Engineer: The target is a bacterial cold-shock protein: MKIGQVKWFNDAKGYGFIVADGEDTDVFVHFSQIVMDGFRTLKEGMRVQFEPQQHDRGVMALQVQVLDDAINAIN

The starting antibody Fv is: VH: QVQLQESGPGLVKPSETLSLTCTVSGFIVGDHDWHWVRQAPGKGLEWLGVINKGGRTEYNTPFTSRLTISVDTSKNQFSLKLSSVTAADTAVYYCARDYQDSLDHWGQGTLVTVSS VL: EIVLTQSPDFQSVTPKEKVTITCRASQSTFNYIHWYQQKPDQSPKLLIKHDDELESGIPSRFSGSGSGTDFTLTINSLEAEDAATYYCQQDPNFRTTFGQGTKLEIK

This is the structural model for those sequences.
Amino acid sequence: MKIGQVKWFNDAKGYGFIVADGEDTDVFVHFSQIVMDGFRTLKEGMRVQFEPQQHDRGVMALQVQVLDDAINAIN
Amino acid sequence: QVQLQESGPGLVKPSETLSLTCTVSGFIVGDHDWHWVRQAPGKGLEWLGVINKGGRTEYNTPFTSRLTISVDTSKNQFSLKLSSVTAADTAVYYCARDYQDSLDHWGQGTLVTVSS
Amino acid sequence: EIVLTQSPDFQSVTPKEKVTITCRASQSTFNYIHWYQQKPDQSPKLLIKHDDELESGIPSRFSGSGSGTDFTLTINSLEAEDAATYYCQQDPNFRTTFGQGTKLEIK
């Protein structure tokens, strides 16, 4: 489990990137890995918790959970 | 009404420092990531570096010892300094905005000639 | 470090024909390819972002596609104003790289 911030997320494409705290590596996130009810989305600057998984194309974020309650993005 | 405008001396002597400023309107400079890109006459685009909204920079490897990118939030500008220039640094220099990893706004470019 | 290699470097083209320009990345990443048009004495202009997403104001004759390491820009019915140099771009881990460019001229 790592913590990071959403770099950006494109709702139309259903994908984006996270940058883990203390790292400069882009972590790919697909909407199917976002843990929330309703429309699965992220916004730039959201703090998230995720499980990193190494792939031949780079790092993917699994089981992405939003930690920032200020936006009330969790249920 | 977004505009990026490069400004600075068009002629720089060898071994001196090339200094350019990009003046930004329509965006707050501290809210975005900003790039410098150059193009030697008749050549392709060459990325120089980026400064992100947190002030962190990344420079293209050949320039790491000579390049500084900085932001002046009070003037809504960001700047390039390239030290120890040679004739190989003669190029058109562009500033550009990063939006979701693409460069969606570009300045008009400014030609800088390095000559005695 | 990612290297983007475009093909061809130069192509002389006939109006109304379909033109395809390729961009090959030296390795596969999750990052997307973006395409730029640069006409003589002008700044580059973003055409296609995120592999296949047409930028606002760009004619529908332009399209992008690709996956893995192989990406293409297609002009389905070339217009005379499409004579320009085209660049692909990618930015893995905050480090931007451009292809060497593809120059299109009208026959």
């Amino acid at each position: 489990m790592k913590i990071g911030q959403v770099k950006w997320f494109n709702d139309a494409k259903g994908y984006g990137f996270i940058v883990a705290d203390g790292e400069d590596t882009d972590v790919f996130v697909h909407f199917s890995q976002i843990v929330m009810d309703g429309f699965r989305t992220l916004k730039e600057g959201m703090r998230v918790q995720f499980e990193p998984q190494q792939h031949d194309r780079g790092v993917m974020a699994l089981q992405v959970q939003v930690l920032d309650d200020a936006i009330n993005a969790i249920n | 009404q977004v505009q990026l405008q490069e400004s600075g001396p068009g002629l720089v002597k060898p071994s001196e420092t090339l200094s350019l400023t990009c003046t930004v309107s329509g965006f707050i400079v501290g809210d975005h990531d900003w790039h410098w890109v150059r193009q030697a006459p008749g050549k392709g685009l060459e990325w120089l570096g980026v400064i992100n909204k947190g002030g962190r920079t990344e420079y293209n490897t050949p320039f790491t010892s000579r390049l500084t990118i900085s932001v002046d939030t009070s003037k809504n500008q960001f700047s390039l300094k390239l030290s120890s220039v040679t004739a190989a640094d003669t190029a058109v220099y562009y500033c550009a905005r990063d939006y979701q990893d693409s460069l969606d706004h570009w300045g008009q470019g400014t030609l800088v000639t390095v000559s005695s | 470090e990612i290297v983007l290699t475009q093909s061809p470097d130069f192509q002389s083209v006939t109006p109304k024909e379909k033109v395809t320009i390729t961009c090959r990345a030296s390795q596969s990443t999750f990052n997307y390819i973006h395409w730029y048009q640069q006409k003589p004495d002008q700044s580059p202009k973003l055409l296609i972002k995120h592999d296949d997403e047409l930028e606002s104001g760009i004619p529908s004759r332009f399209s992008g596609s690709g996956s893995g390491t192989d990406f293409t820009l297609t002009i389905n019915s070339l217009e005379a104003e499409d004579a320009a140099t085209y660049y692909c771009q990618q930015d893995p881990n905050f480090r931007t790289t451009f292809g060497q460019g593809t120059k299109l001229e009208i026959k």

Analyst: All structures and shifts in binding described here are computed, and none is confirmed by measurement.

Engineer: Numbering each chain sequentially, heavy Q100 in CDR-H3 rests against target W8. What does Q100R do?

Analyst: The variant is predicted to bind more weakly. It yields no reliable pose, so it is only a guess that the longer, charged arginine fits poorly beside the tryptophan.

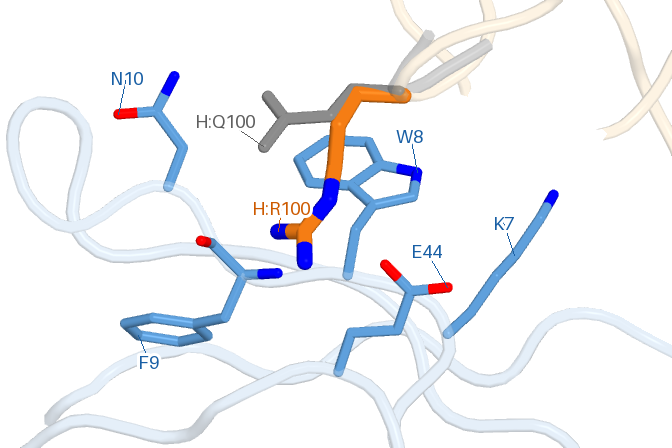
Heavy Q100R is overlaid on the parent's pose near target W8 and N10, with the old side chain gray, the new one orange and target residues blue. Here and below, any dashes link polar atoms that lie close in one sampled model; the text counts only contacts that most of the models share.

Engineer: Light N93 in CDR-L3 touches target T25 and hydrogen-bonds with target D26 through both backbone and side chain. How does N93Y fare?

Analyst: It ranks lower. Its placement is uncertain, but tyrosine probably cannot reproduce the small amide's bond to the target backbone.

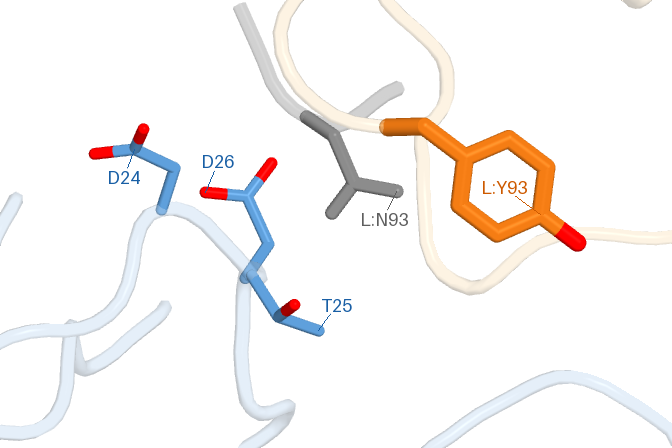
Light N93Y is overlaid on the parent's pose beside target D24, T25 and D26.

Engineer: Heavy N52 in CDR-H2 has no consistent contact with the target. What about N52R?

Analyst: It is predicted to bind more tightly and becomes the parent sequence. Arginine forms a salt bridge with target D24, so its reach and charge likely suit this acidic loop. The light chain also picks up contacts with target N10, K13 and F17.

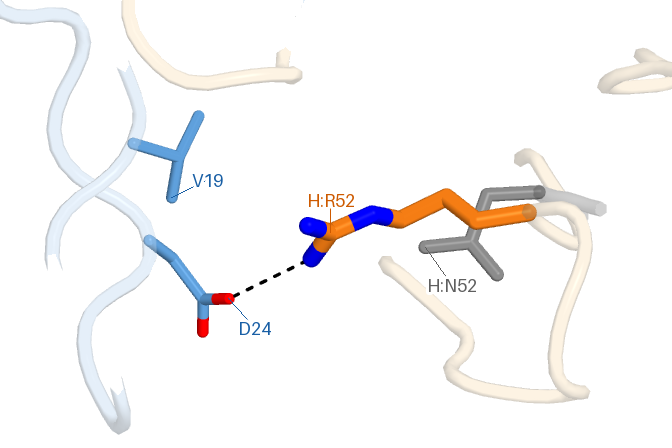
Heavy N52R is shown with target V19 and D24.

Engineer: Light D91 in CDR-L3 only grazes target K7 and D26. What happens with D91N?

Analyst: The variant comes out ahead in the prediction, and the mutation joins the parent sequence. Asparagine grazes the same residues, while contacts elsewhere are both gained and lost, so they offer no clear explanation. Removing a negative charge near target D26 may ease repulsion.

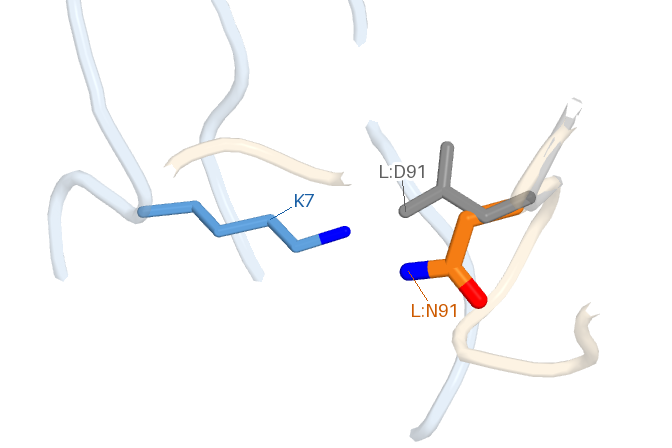
Light D91N is shown with target K7.

Engineer: Heavy R52 now pairs with target D24 and hydrogen-bonds to the backbone of target E23. How does R52F compare?

Analyst: It ranks far lower. No dependable pose emerges, but phenylalanine can supply neither interaction, which supports the idea that this position benefits from positive charge.

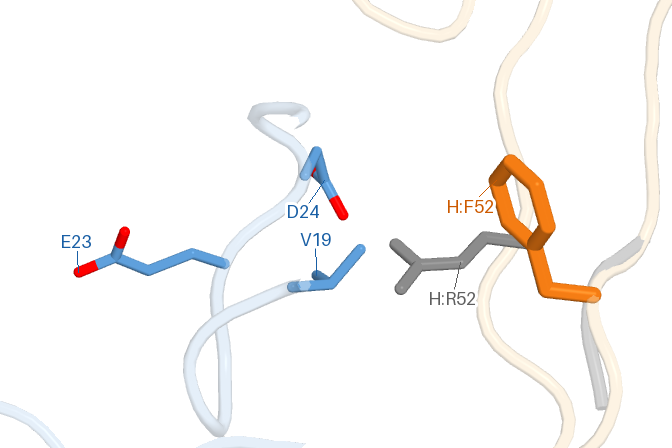
Heavy R52F is overlaid on the parent's pose near target V19, E23 and D24.

Engineer: Back at light N93, with its contact to target T25 and bonds to target D26, what does N93E do?

Analyst: It is expected to be a much weaker binder. Glutamate keeps the packing and the bond from its own backbone, but the side-chain bond to the backbone of target D26 disappears. That loss, plus a negative charge beside an acidic loop, is the likely cost.

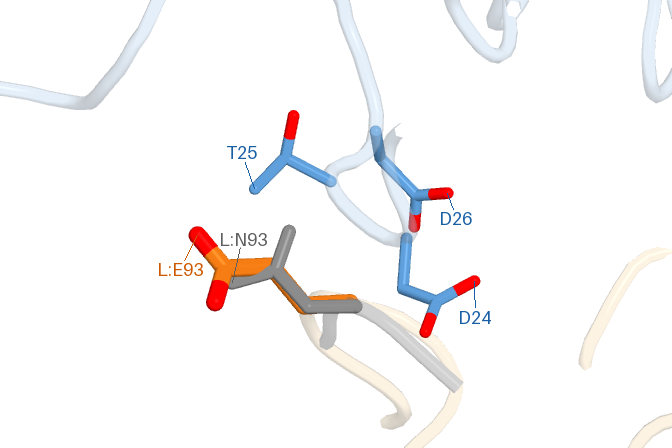
Light N93E is shown beside target D24, T25 and D26.

Engineer: Light F30 in CDR-L1 nestles among target F17, F28, R57, G58 and M60. What about F30L?

Analyst: It underperforms in silico. Leucine reaches only target F28 and R57, suggesting that being hydrophobic is not enough to cover this patch.

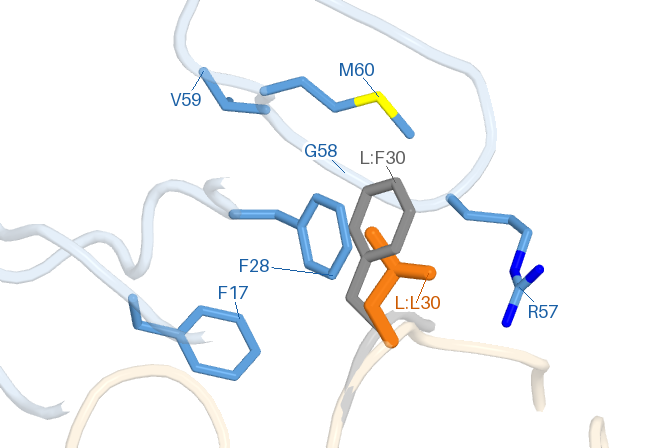
Light F30L is shown among target F17, F28, R57 and M60.

Engineer: And light F30D, replacing the ring in that same patch?

Analyst: This one also comes out behind in the prediction. Aspartate touches target F17 and F28, hydrogen-bonds to target H55 and forms a salt bridge with target R57, while light H50 loses its contact with target W8. The new polar bonds probably fail to repay the cost of putting a charge against aromatic rings.

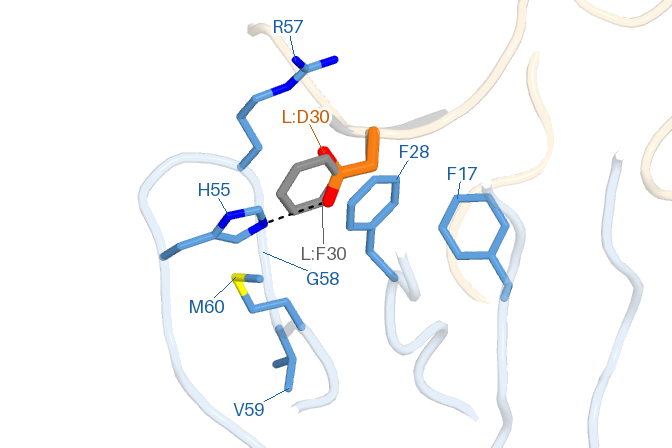
Light F30D is shown among target F17, F28, H55 and R57.

Engineer: Heavy K53 in CDR-H2 makes a salt bridge with target E44. What does K53R change?

Analyst: Predicted binding is about the same, so the parent sequence keeps lysine. Arginine makes the same bridge, and either positive side chain seems to serve.

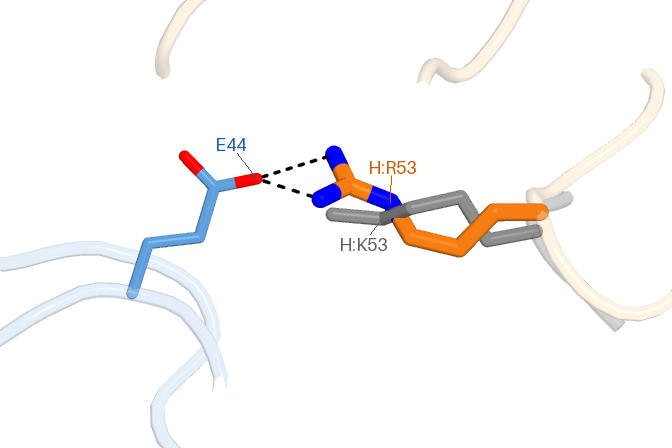
Heavy K53R is shown with target E44.

Engineer: Heavy R56, also in CDR-H2, forms a salt bridge with target D24. How does R56P fare?

Analyst: It ranks about level and is not kept. Proline makes no lasting contact, and the pose shifts. Heavy R52 loses its bridge to target D24 but bonds to target Q5, heavy Q100 bonds to target N10, and heavy E58 leaves the like-charged target D24. These changes may offset one another.

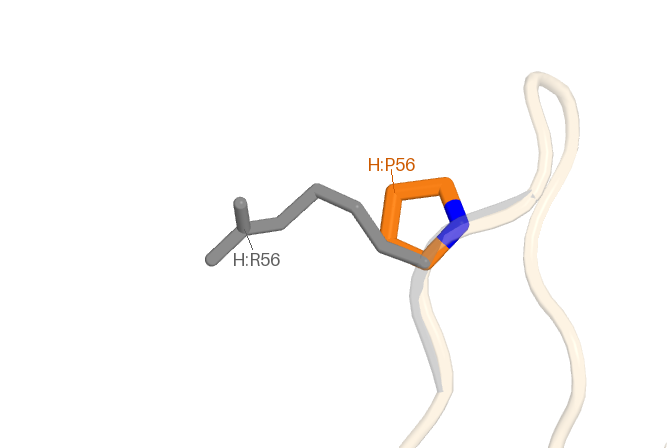
Heavy R56P is shown with the parent overlaid on the variant's pose and no target residue near enough to draw.

Engineer: Light S28 in CDR-L1 just brushes target R57. What about S28T?

Analyst: The two are roughly tied in silico, so serine stays. Threonine sits more fully against target R57, while heavy E58 loses its packing with target D24, with no evident net benefit.

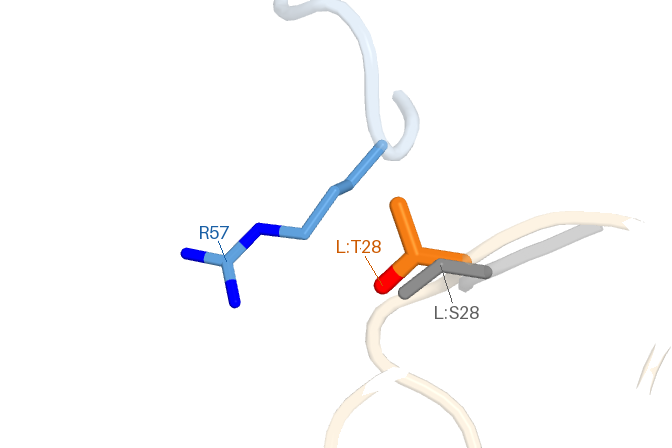
Light S28T is shown with target R57.

Engineer: Heavy D101 in CDR-H3 forms a salt bridge with target K7, packs against and hydrogen-bonds to target W8, and lies near the like-charged target D26. What does D101F do?

Analyst: It is predicted to bind far more weakly. The pose is unresolved, but losing the salt bridge and side-chain hydrogen bonding while adding bulk likely outweighs any relief from repulsion.

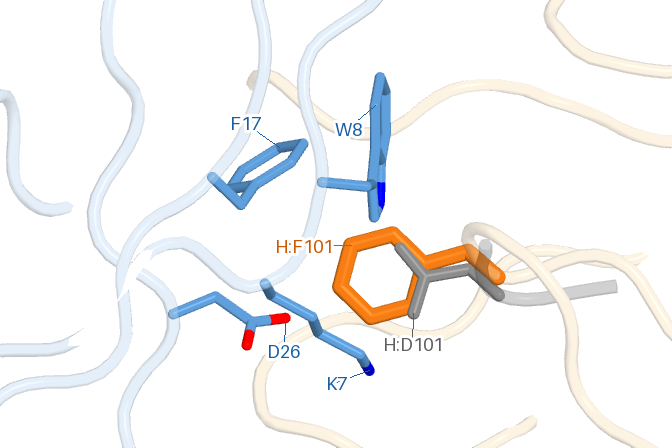
Heavy D101F is overlaid on the parent's pose near target K7, W8, F17 and D26.

Engineer: Light Y32 in CDR-L1 lies against target W8, K13 and Y15. How does Y32P compare?

Analyst: It outperforms the parent sequence by a wide margin in silico and replaces it. Proline packs against target W8 and F17. Light N31 also gains contact with target F17, and light H50 bonds to target N10 and touches target K13. The compact, rigid ring may shape the loop and let its neighbors settle closer.

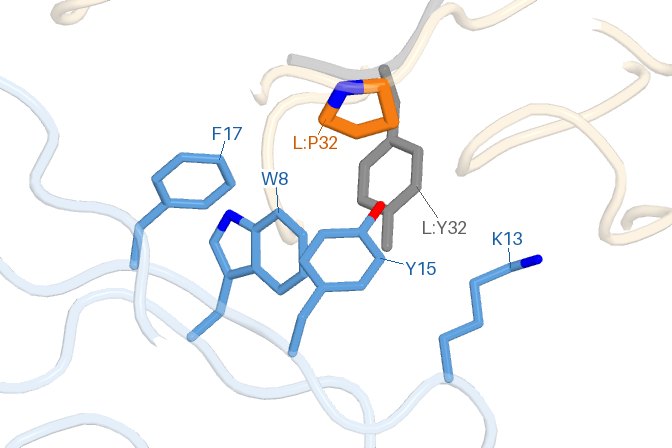
Light Y32P is shown with target W8, K13, Y15 and F17.

Engineer: In this parent sequence, light F30 still touches target F17, F28, R57, G58 and M60. What happens with F30Q?

Analyst: Expected binding hardly changes, and phenylalanine stays. Glutamine retains target F17, F28 and R57, so a ring is apparently not essential. It may suffice because it reaches target F17, unlike leucine, and is neutral, unlike aspartate. Those variants lack light P32, however, which clouds the comparison.

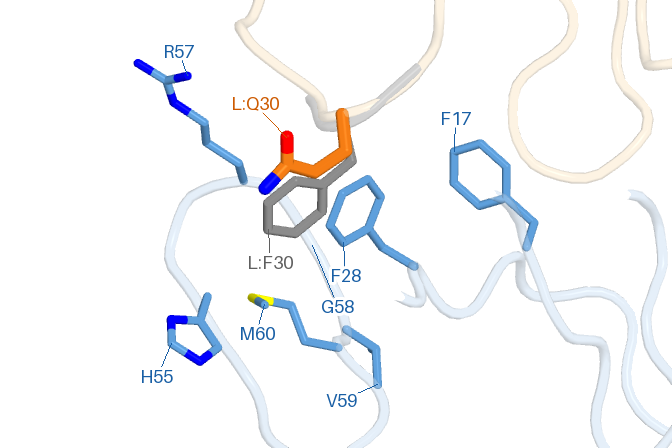
Light F30Q is shown among target F17, F28, R57 and M60.

Engineer: Light S28 now skims target D56 and R57. What about S28Y?

Analyst: It ranks about the same and is not carried forward. Tyrosine leans on target R57, while light N31 loses its contact with target F17. As with threonine, extra packing here seems to bring no net gain.

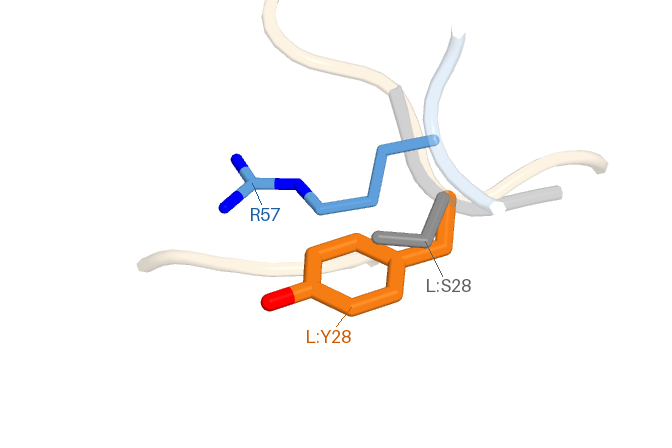
Light S28Y is shown with target R57.

Engineer: Which design ranks highest overall?

Analyst: The one combining heavy N52R with light D91N/Y32P, which is predicted to bind far more tightly than the start: VH: QVQLQESGPGLVKPSETLSLTCTVSGFIVGDHDWHWVRQAPGKGLEWLGVIRKGGRTEYNTPFTSRLTISVDTSKNQFSLKLSSVTAADTAVYYCARDYQDSLDHWGQGTLVTVSS VL: EIVLTQSPDFQSVTPKEKVTITCRASQSTFNPIHWYQQKPDQSPKLLIKHDDELESGIPSRFSGSGSGTDFTLTINSLEAEDAATYYCQQNPNFRTTFGQGTKLEIK

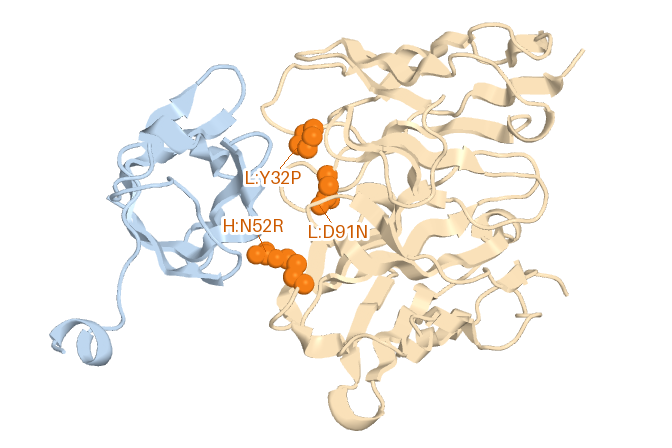
The whole final complex is shown with the target pale blue, the binder pale orange and the side chains that differ from the start as orange spheres.

Engineer: What does this target want from a binder?

Analyst: Around the target's acidic loop from E23 to D26, the predictions favor arginine at heavy 52 and neutral asparagines at light 91 and 93. Beside target K7 and W8, they favor aspartate at heavy 101 and glutamine at heavy 100. On the target's aromatic face of W8, F17 and F28, they favor compact proline at light 32 and, at light 30, an uncharged side chain that reaches both phenylalanines.

Light N31, H50, D52, E53 and F94 also contribute to the modelled interface, though no variant tests them. Light 28, heavy 53 and heavy 56 tolerate the mutations tried.

The predictions argue against aromatic replacements for the polar contacts at heavy 52, heavy 101 and light 93. They also disfavor negative charge at light 30, 91 or 93, leucine at light 30 and arginine at heavy 100.